Biochemist: The target is a DUF1934 domain-containing protein from a Tissierellia bacterium: MKSKVLIHMETVFDKNGEFEDRMVFFTEGEMEKCAGAYCYHYDESALYPSSEELVGMLEIGDGYVTRSVSGMESYVMHFREHHRDRVVLDSDYGPLKLTLLTEKIDSNLVEGLGKVKLTYQVIFAQTNKMMNEITITIEGQKQ

The starting nanobody, numbered sequentially along its chain, is: EVQLVESGGGLVQAGGSLRLSCVASGITIRISFMAWYRQPPGNERDWVATIYGDNPDYADSVKGRFTVSRDNAKNTLYLQMNSLEPEDTATYYCWDYQRKIWGQGTLVTVSS

Backbone model:
């Protein structure tokens, strides 16, 4: 059973750093329960002014979040506390290789609705790192 | 509100040099993953160079001739192009990976 939801994502780049910056995204999506988790599909290209069609997917389960993008670009980010994930943004626009280290997941979902906060390091070239935070808020949308 | 504006393109003879600039607004270039791309006439965009922090990476075709750098105080990304060849003729674009935004481009023409 799929339900319509409103998805708000706020990304804080370099959290508590000297040059902290933010990106905010708001879109409609669909939610369904999948194998002990909640799965969400939405239009990822709504984040960007000139992208071709990109499909965003979230899977939020016990102790983890998986964020996937497919279309002109394809990549998957795996978030689980203290997990290192290697991500390659390999598209027509050239490669970017990153390591994500999940510091903390704060999840307050009831039947797939509510708020999830991810705090993670983005690491590249061994020594360069940035602390990021994504807050995902999911609200029901009923008619 | 986020903009990338390239400049510095023009006509140059083979063996010459140019420095391109990409001025950013609405983002903080110091913490951004930035790149230069180019689109030769009648062809697709090709990756030229990427930079985050002081850590650049280059396409094989430009290694040793091109240098990417930035000025955080001016929120500006640079591409220094030396030993230019006619094959370097293209419109050059800067790109921000995180916000997936392009500049308008600046044309470089290298004559033989």
């Amino acid at each position: 059973m799929k339900s319509k939801v409103l998805i708000h994502m706020e990304t804080v780049f370099d959290k508590n750093g000297e040059f902290e910056d933010r990106m905010v995204f708001f879109t409609e999506g669909e939610m369904e329960k999948c194998a002990g988790a909640y799965c969400y599909h939405y239009d990822e290209s709504a984040l960007y002014p000139s992208s071709e069609e990109l499909v965003g997917m979230l899977e939020i389960g016990d102790g983890y979040v998986t964020r996937s993008v497919s279309g002109m670009e394809s990549y998957v980010m795996h978030f689980r506390e203290h997990h290192r994930d290697r991500v390659v943004l390999d598209s027509d626009y050239g490669p970017l290789k990153l390591t994500l280290l999940t510091e903390k997941i704060d999840s307050n979902l009831v039947e797939g609705l509510g708020k999830v906060k991810l705090t993670y390091q983005v690491i590249f070239a061994q020594t360069n790192k940035m602390m990021n935070e994504i807050t995902i808020t999911i609200e029901g949308q009923k008619q | 509100e986020v903009q990338l504006v390239e400049s510095g393109g023009g006509l140059v003879q083979a063996g010459g040099s140019l420095r391109l600039s990409c001025v950013a607004s609405g983002i903080t270039i110091r913490i951004s993953f930035m790149a230069w791309y180019r689109q030769p006439p009648g062809n697709e965009r090709d990756w030229v160079a990427t930079i985050y922090g002081d850590n650049p990476d280059y396409a094989d075709s430009v290694k040793g001739r091109f240098t990417v750098s930035r000025d955080n105080a001016k929120n500006t990304l640079y591409l220094q192009m030396n030993s230019l060849e006619p094959e370097d003729t293209a419109t050059y674009y800067c790109w921000d990976y995180q916000r997936k935004i392009w500049g308008q481009g600046t044309l470089v023409t290298v004559s033989s």

Structural biologist: Every structure and binding outcome here is computed, with no measurement behind it.

Biochemist: The first variant pairs I27T in CDR1 with Y52N in CDR2. What happens?

Structural biologist: I27 only grazes target D21, while Y52 rests on target F124, N128 and M130. Predicted binding is much weaker, and no reliable pose emerges. Losing the ring's hydrophobic contacts is a plausible cause, though the changes aren't separated.

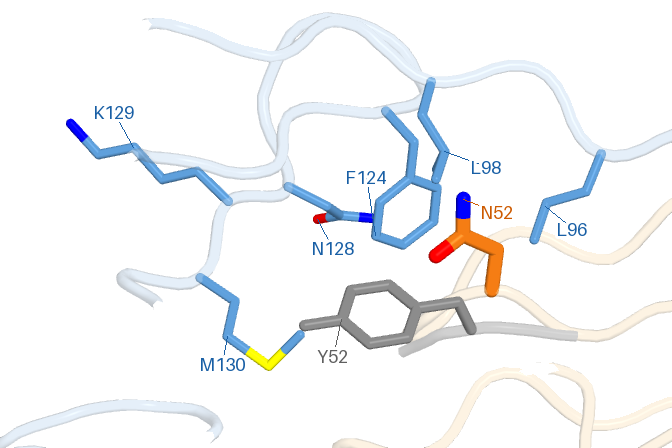
Y52N overlaid on the earlier pose near target F124, N128 and M130, with the old side chain gray, the new one orange and target residues blue. Throughout, dashed lines are the polar contacts of just the one model drawn; some don't hold up in repeat predictions, and the text doesn't count them.

Biochemist: What about R30Y in CDR1?

Structural biologist: R30 lies against target F19. Computed binding goes up, making this the working design. Tyrosine keeps F19 and adds target M130, though binder R99 loses its salt bridge to target D21. A ring probably suits these aromatic and sulfur-containing neighbors better than a charged chain.

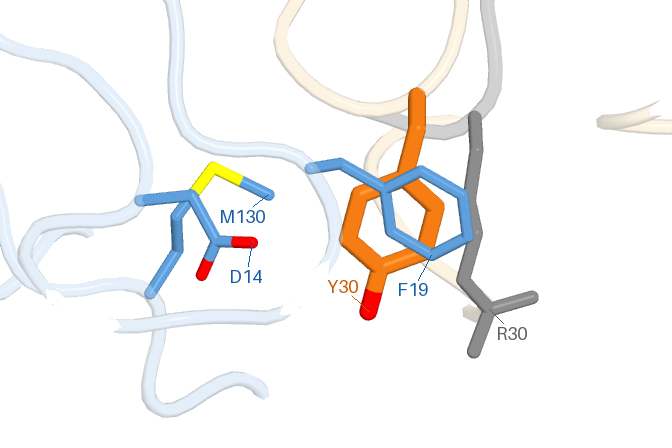
R30Y beside target D14, F19 and M130.

Biochemist: And T50Y, Y52L and N55L together in CDR2?

Structural biologist: T50 touches target F124, Y52 covers target V122, F124 and M130, and N55 hydrogen-bonds to target T127. The trio is predicted to weaken binding. The pose shifts, with Y50 meeting target Y93, L52 target L96 and F124, and L55 target A125. Both 52 and Y30 lose M130, so the loop may be pulling the binder off that patch.

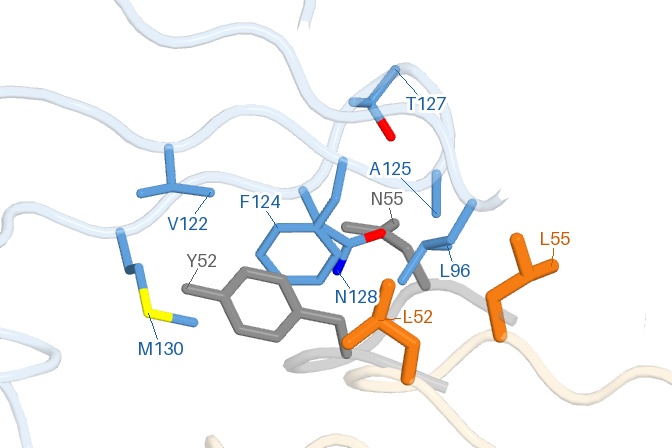
Y52L and N55L among target L96, F124, A125 and M130.

Biochemist: In CDR3, how do Y97I and K100I fare?

Structural biologist: Y97 contacts target L96, and K100 leans on target Y48 and L54 while forming a salt bridge with target E73. This variant is far less likely to bind, by the model. It docks differently, with I97 on target F124 and I100 against target Y75 and L89. The missing charge pair may have helped fix the orientation.

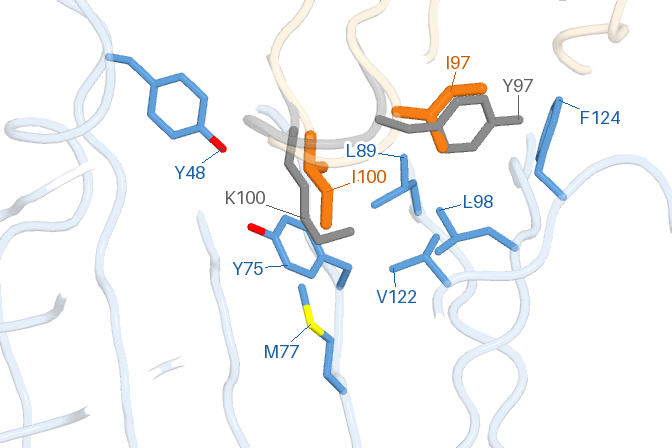
K100I and Y97I near target Y48, Y75, L89 and F124.

Biochemist: Suppose the binder takes Y30N.

Structural biologist: Y30 spans target F19 and M130. Predicted binding is weaker with asparagine, which keeps only F19. A short polar side chain seems unable to bridge the two.

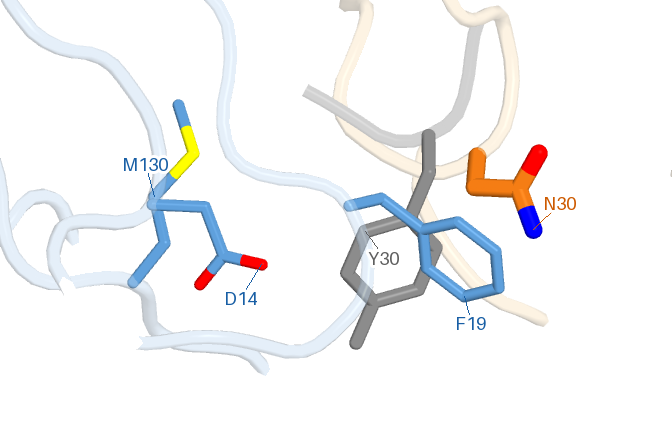
Y30N with target D14, F19 and M130.

Biochemist: And Y30F?

Structural biologist: That removes just the hydroxyl from the ring touching target F19 and M130. Computed binding is essentially unchanged. Phenylalanine keeps both contacts, suggesting that the ring is what matters. The working design retains tyrosine.

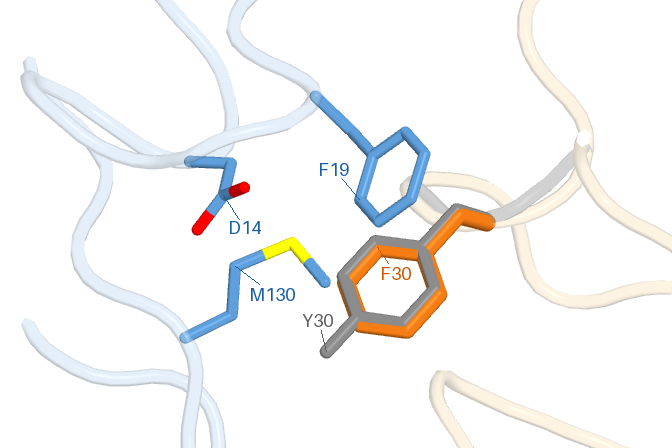
Y30F next to target D14, F19 and M130.

Biochemist: What does K100W do by itself?

Structural biologist: It replaces the lysine that lies along target Y48 and L54 and pairs with target E73. Computed binding goes down. Tryptophan finds target Y75, M77, L89 and L98 in a different pose. Those hydrophobic contacts apparently don't make up for the salt bridge and the original fit.

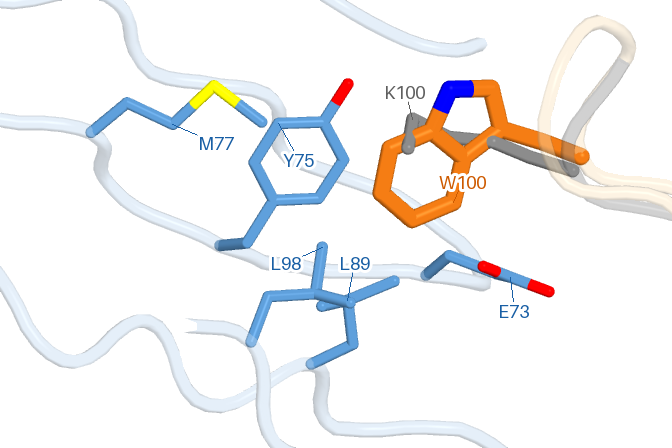
K100W with target E73, Y75, M77, L89 and L98.

Biochemist: How about T28I with I31A in CDR1?

Structural biologist: T28 hydrogen-bonds to target D21, and I31 touches target F13, F19 and M130. Predicted binding is stronger, and both changes enter the working design. I28 nestles against F19 and D21, with a backbone hydrogen bond to the latter, while A31 keeps only F13. Binder R99 regains its salt bridge to D21, and binder I101 meets target P49. Redistributing the bulk may seat the loops better, but neither change can be credited alone.

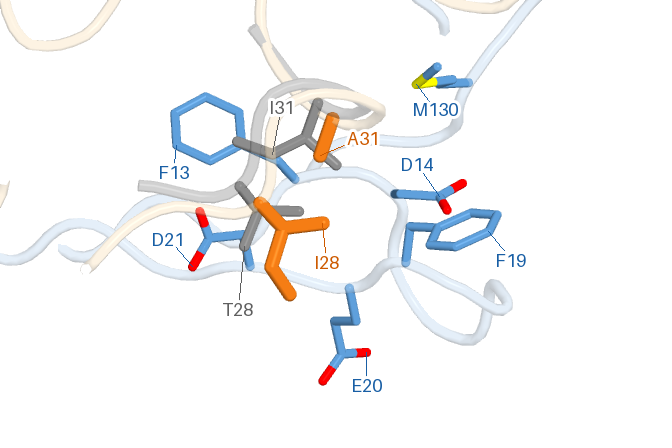
I31A and T28I by target F13, F19, D21 and M130.

Biochemist: What follows from Y30L plus I101T in CDR3?

Structural biologist: Y30 sits on target F19 and M130, and I101 on target P49. Computed binding goes down sharply. Neither replacement holds a steady contact with the target. Leucine may lack the ring's reach, and threonine offers proline less nonpolar surface, so either could contribute.

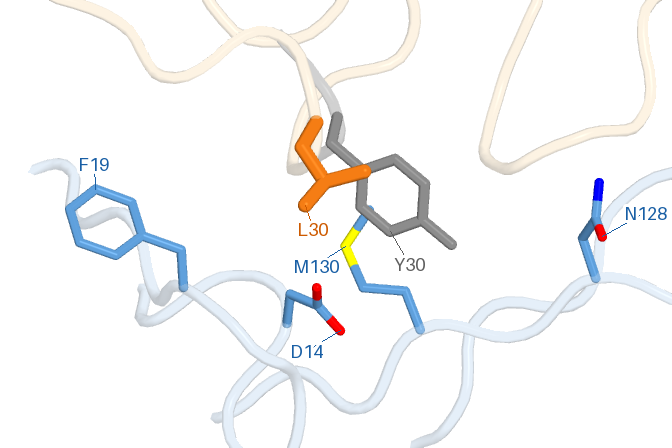
Y30L near target D14, F19 and M130.

Biochemist: And Y52F combined with K100N?

Structural biologist: Y52 covers target V122, F124 and M130, while K100 contacts target Y48 and pairs with target E73. The combination is predicted to weaken binding greatly. In a new pose, F52 lies by target D14, F19 and M130, and N100 makes only a hydrogen bond to E73. Every replacement of K100 so far accompanies a changed pose, which points toward the lysine, although Y52F may contribute.

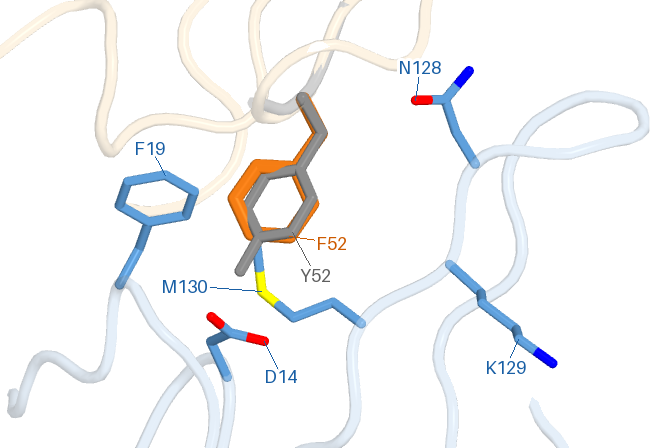
Y52F alongside target D14, F19 and M130.

Biochemist: What if the binder gets I28A and Y52S?

Structural biologist: I28 touches target F19 and D21, and Y52 target V122, F124 and M130. Predicted binding is far weaker. A28 preserves its contacts, including the backbone hydrogen bond, but S52 keeps only F124, and binder Y30 loses M130. That makes the small polar residue at 52 the likelier cause.

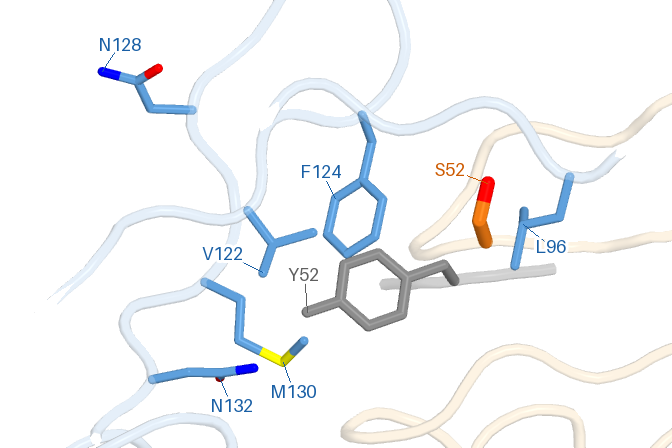
Y52S facing target V122, F124 and M130.

Biochemist: Does Q98V in CDR3 matter?

Structural biologist: Q98 rests against target F13. The variant is about as likely to bind, by the model, so glutamine stays. Valine keeps F13 and picks up target M23 as binder R99 lets go of it, perhaps an even trade.

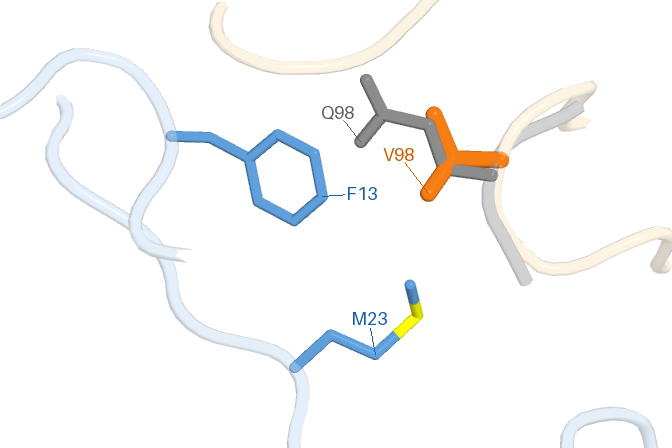
Q98V with target F13 and M23.

Biochemist: What of T50E and D54A in CDR2?

Structural biologist: In the working design, T50 just brushes target L96 and F124, and D54 hardly reaches target N128. Computed binding goes down. The replacements remain marginal, and binder I101 loses target P49. A charge beside hydrophobic residues could be unfavorable, but the contacts don't clearly explain this result.

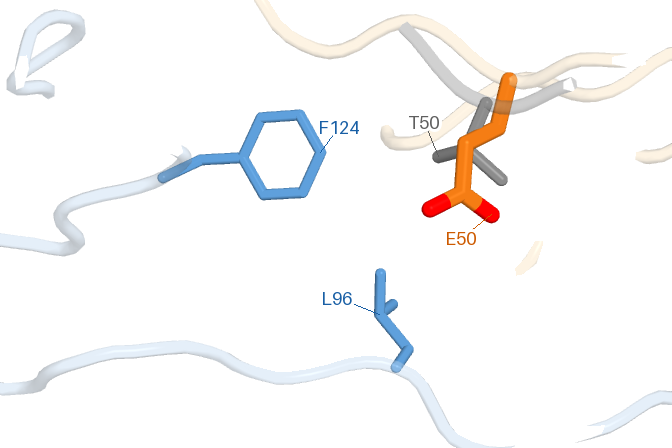
T50E near target L96 and F124.

Biochemist: How do Y52L, N55G and Y97E work out together?

Structural biologist: Y52 lies on target V122, F124 and M130, N55 on target A125 and N128, and Y97 on target L96. These changes are predicted to strengthen binding, and all three join the working design. L52 keeps tyrosine's partners, and both it and binder D54 gain backbone hydrogen bonds with N128. Binder Y30 also reaches target D14.

G55 makes little contact, but its flexibility may let the loop settle. Y52L also appears in the earlier CDR2 trio, with the opposite outcome, so context seems to matter. E97 sits near the like-charged target E73 and may simply be tolerated.

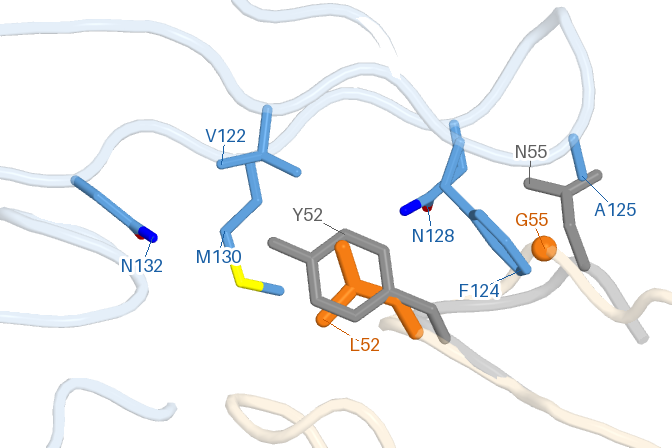
Y52L and N55G beside target V122, F124, N128 and M130.

Biochemist: And G53Y in CDR2?

Structural biologist: G53 only skims target N128 and M130. Predicted binding is much weaker. Tyrosine reaches target F124 and M130, but binder Y30 loses M130, F33 loses target V122, and T50 loses F124. The ring probably crowds out its neighbors, or the loop needs glycine's backbone freedom.

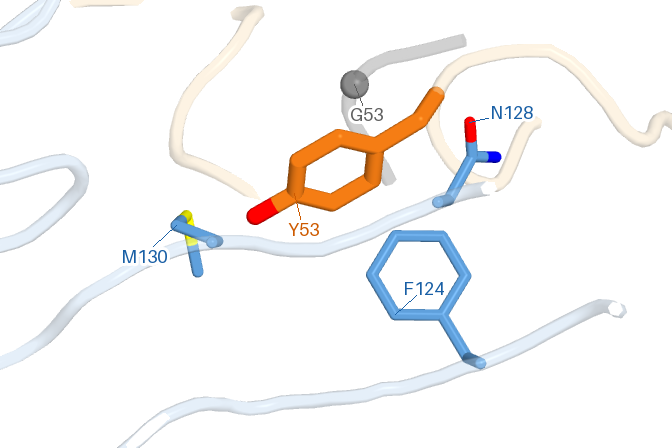
G53Y with target F124, N128 and M130.

Biochemist: Which design is best overall?

Structural biologist: The one carrying T28I, R30Y, I31A, Y52L, N55G and Y97E. Its predicted binding is far stronger than at the start, and its interface is modelled with confidence.

Its sequence is: EVQLVESGGGLVQAGGSLRLSCVASGIIIYASFMAWYRQPPGNERDWVATILGDGPDYADSVKGRFTVSRDNAKNTLYLQMNSLEPEDTATYYCWDEQRKIWGQGTLVTVSS

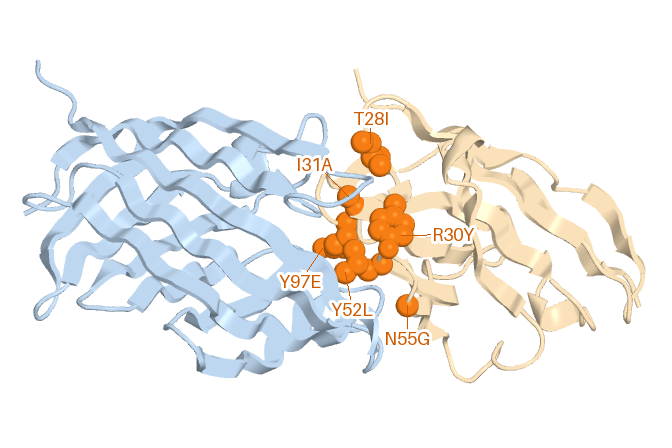
The final complex, with the target pale blue, the binder pale orange and side chains that differ from the start as orange spheres.

Biochemist: So what does this target want from a binder?

Structural biologist: The predictions favor hydrophobic coverage of its strands. That means an aromatic ring at binder 30 across target F19 and M130, and a sizeable hydrophobic residue at 52 over target V122, F124 and M130. Isoleucine at 28 and alanine at 31 are favored as a pair. Binder F33 on target L96 and L98, and binder Y37 and W102 on target Y93, also contribute contacts, though they are never varied.

In CDR3, the predictions favor keeping the salt bridges from binder K100 to target E73 and from binder R99 to target D21, along with binder I101 on target P49. Position 98 accepts glutamine or valine. They argue against small polar residues at 30 or 52, a bulky ring at 53, and giving up the lysine at 100, even for new hydrophobic contacts.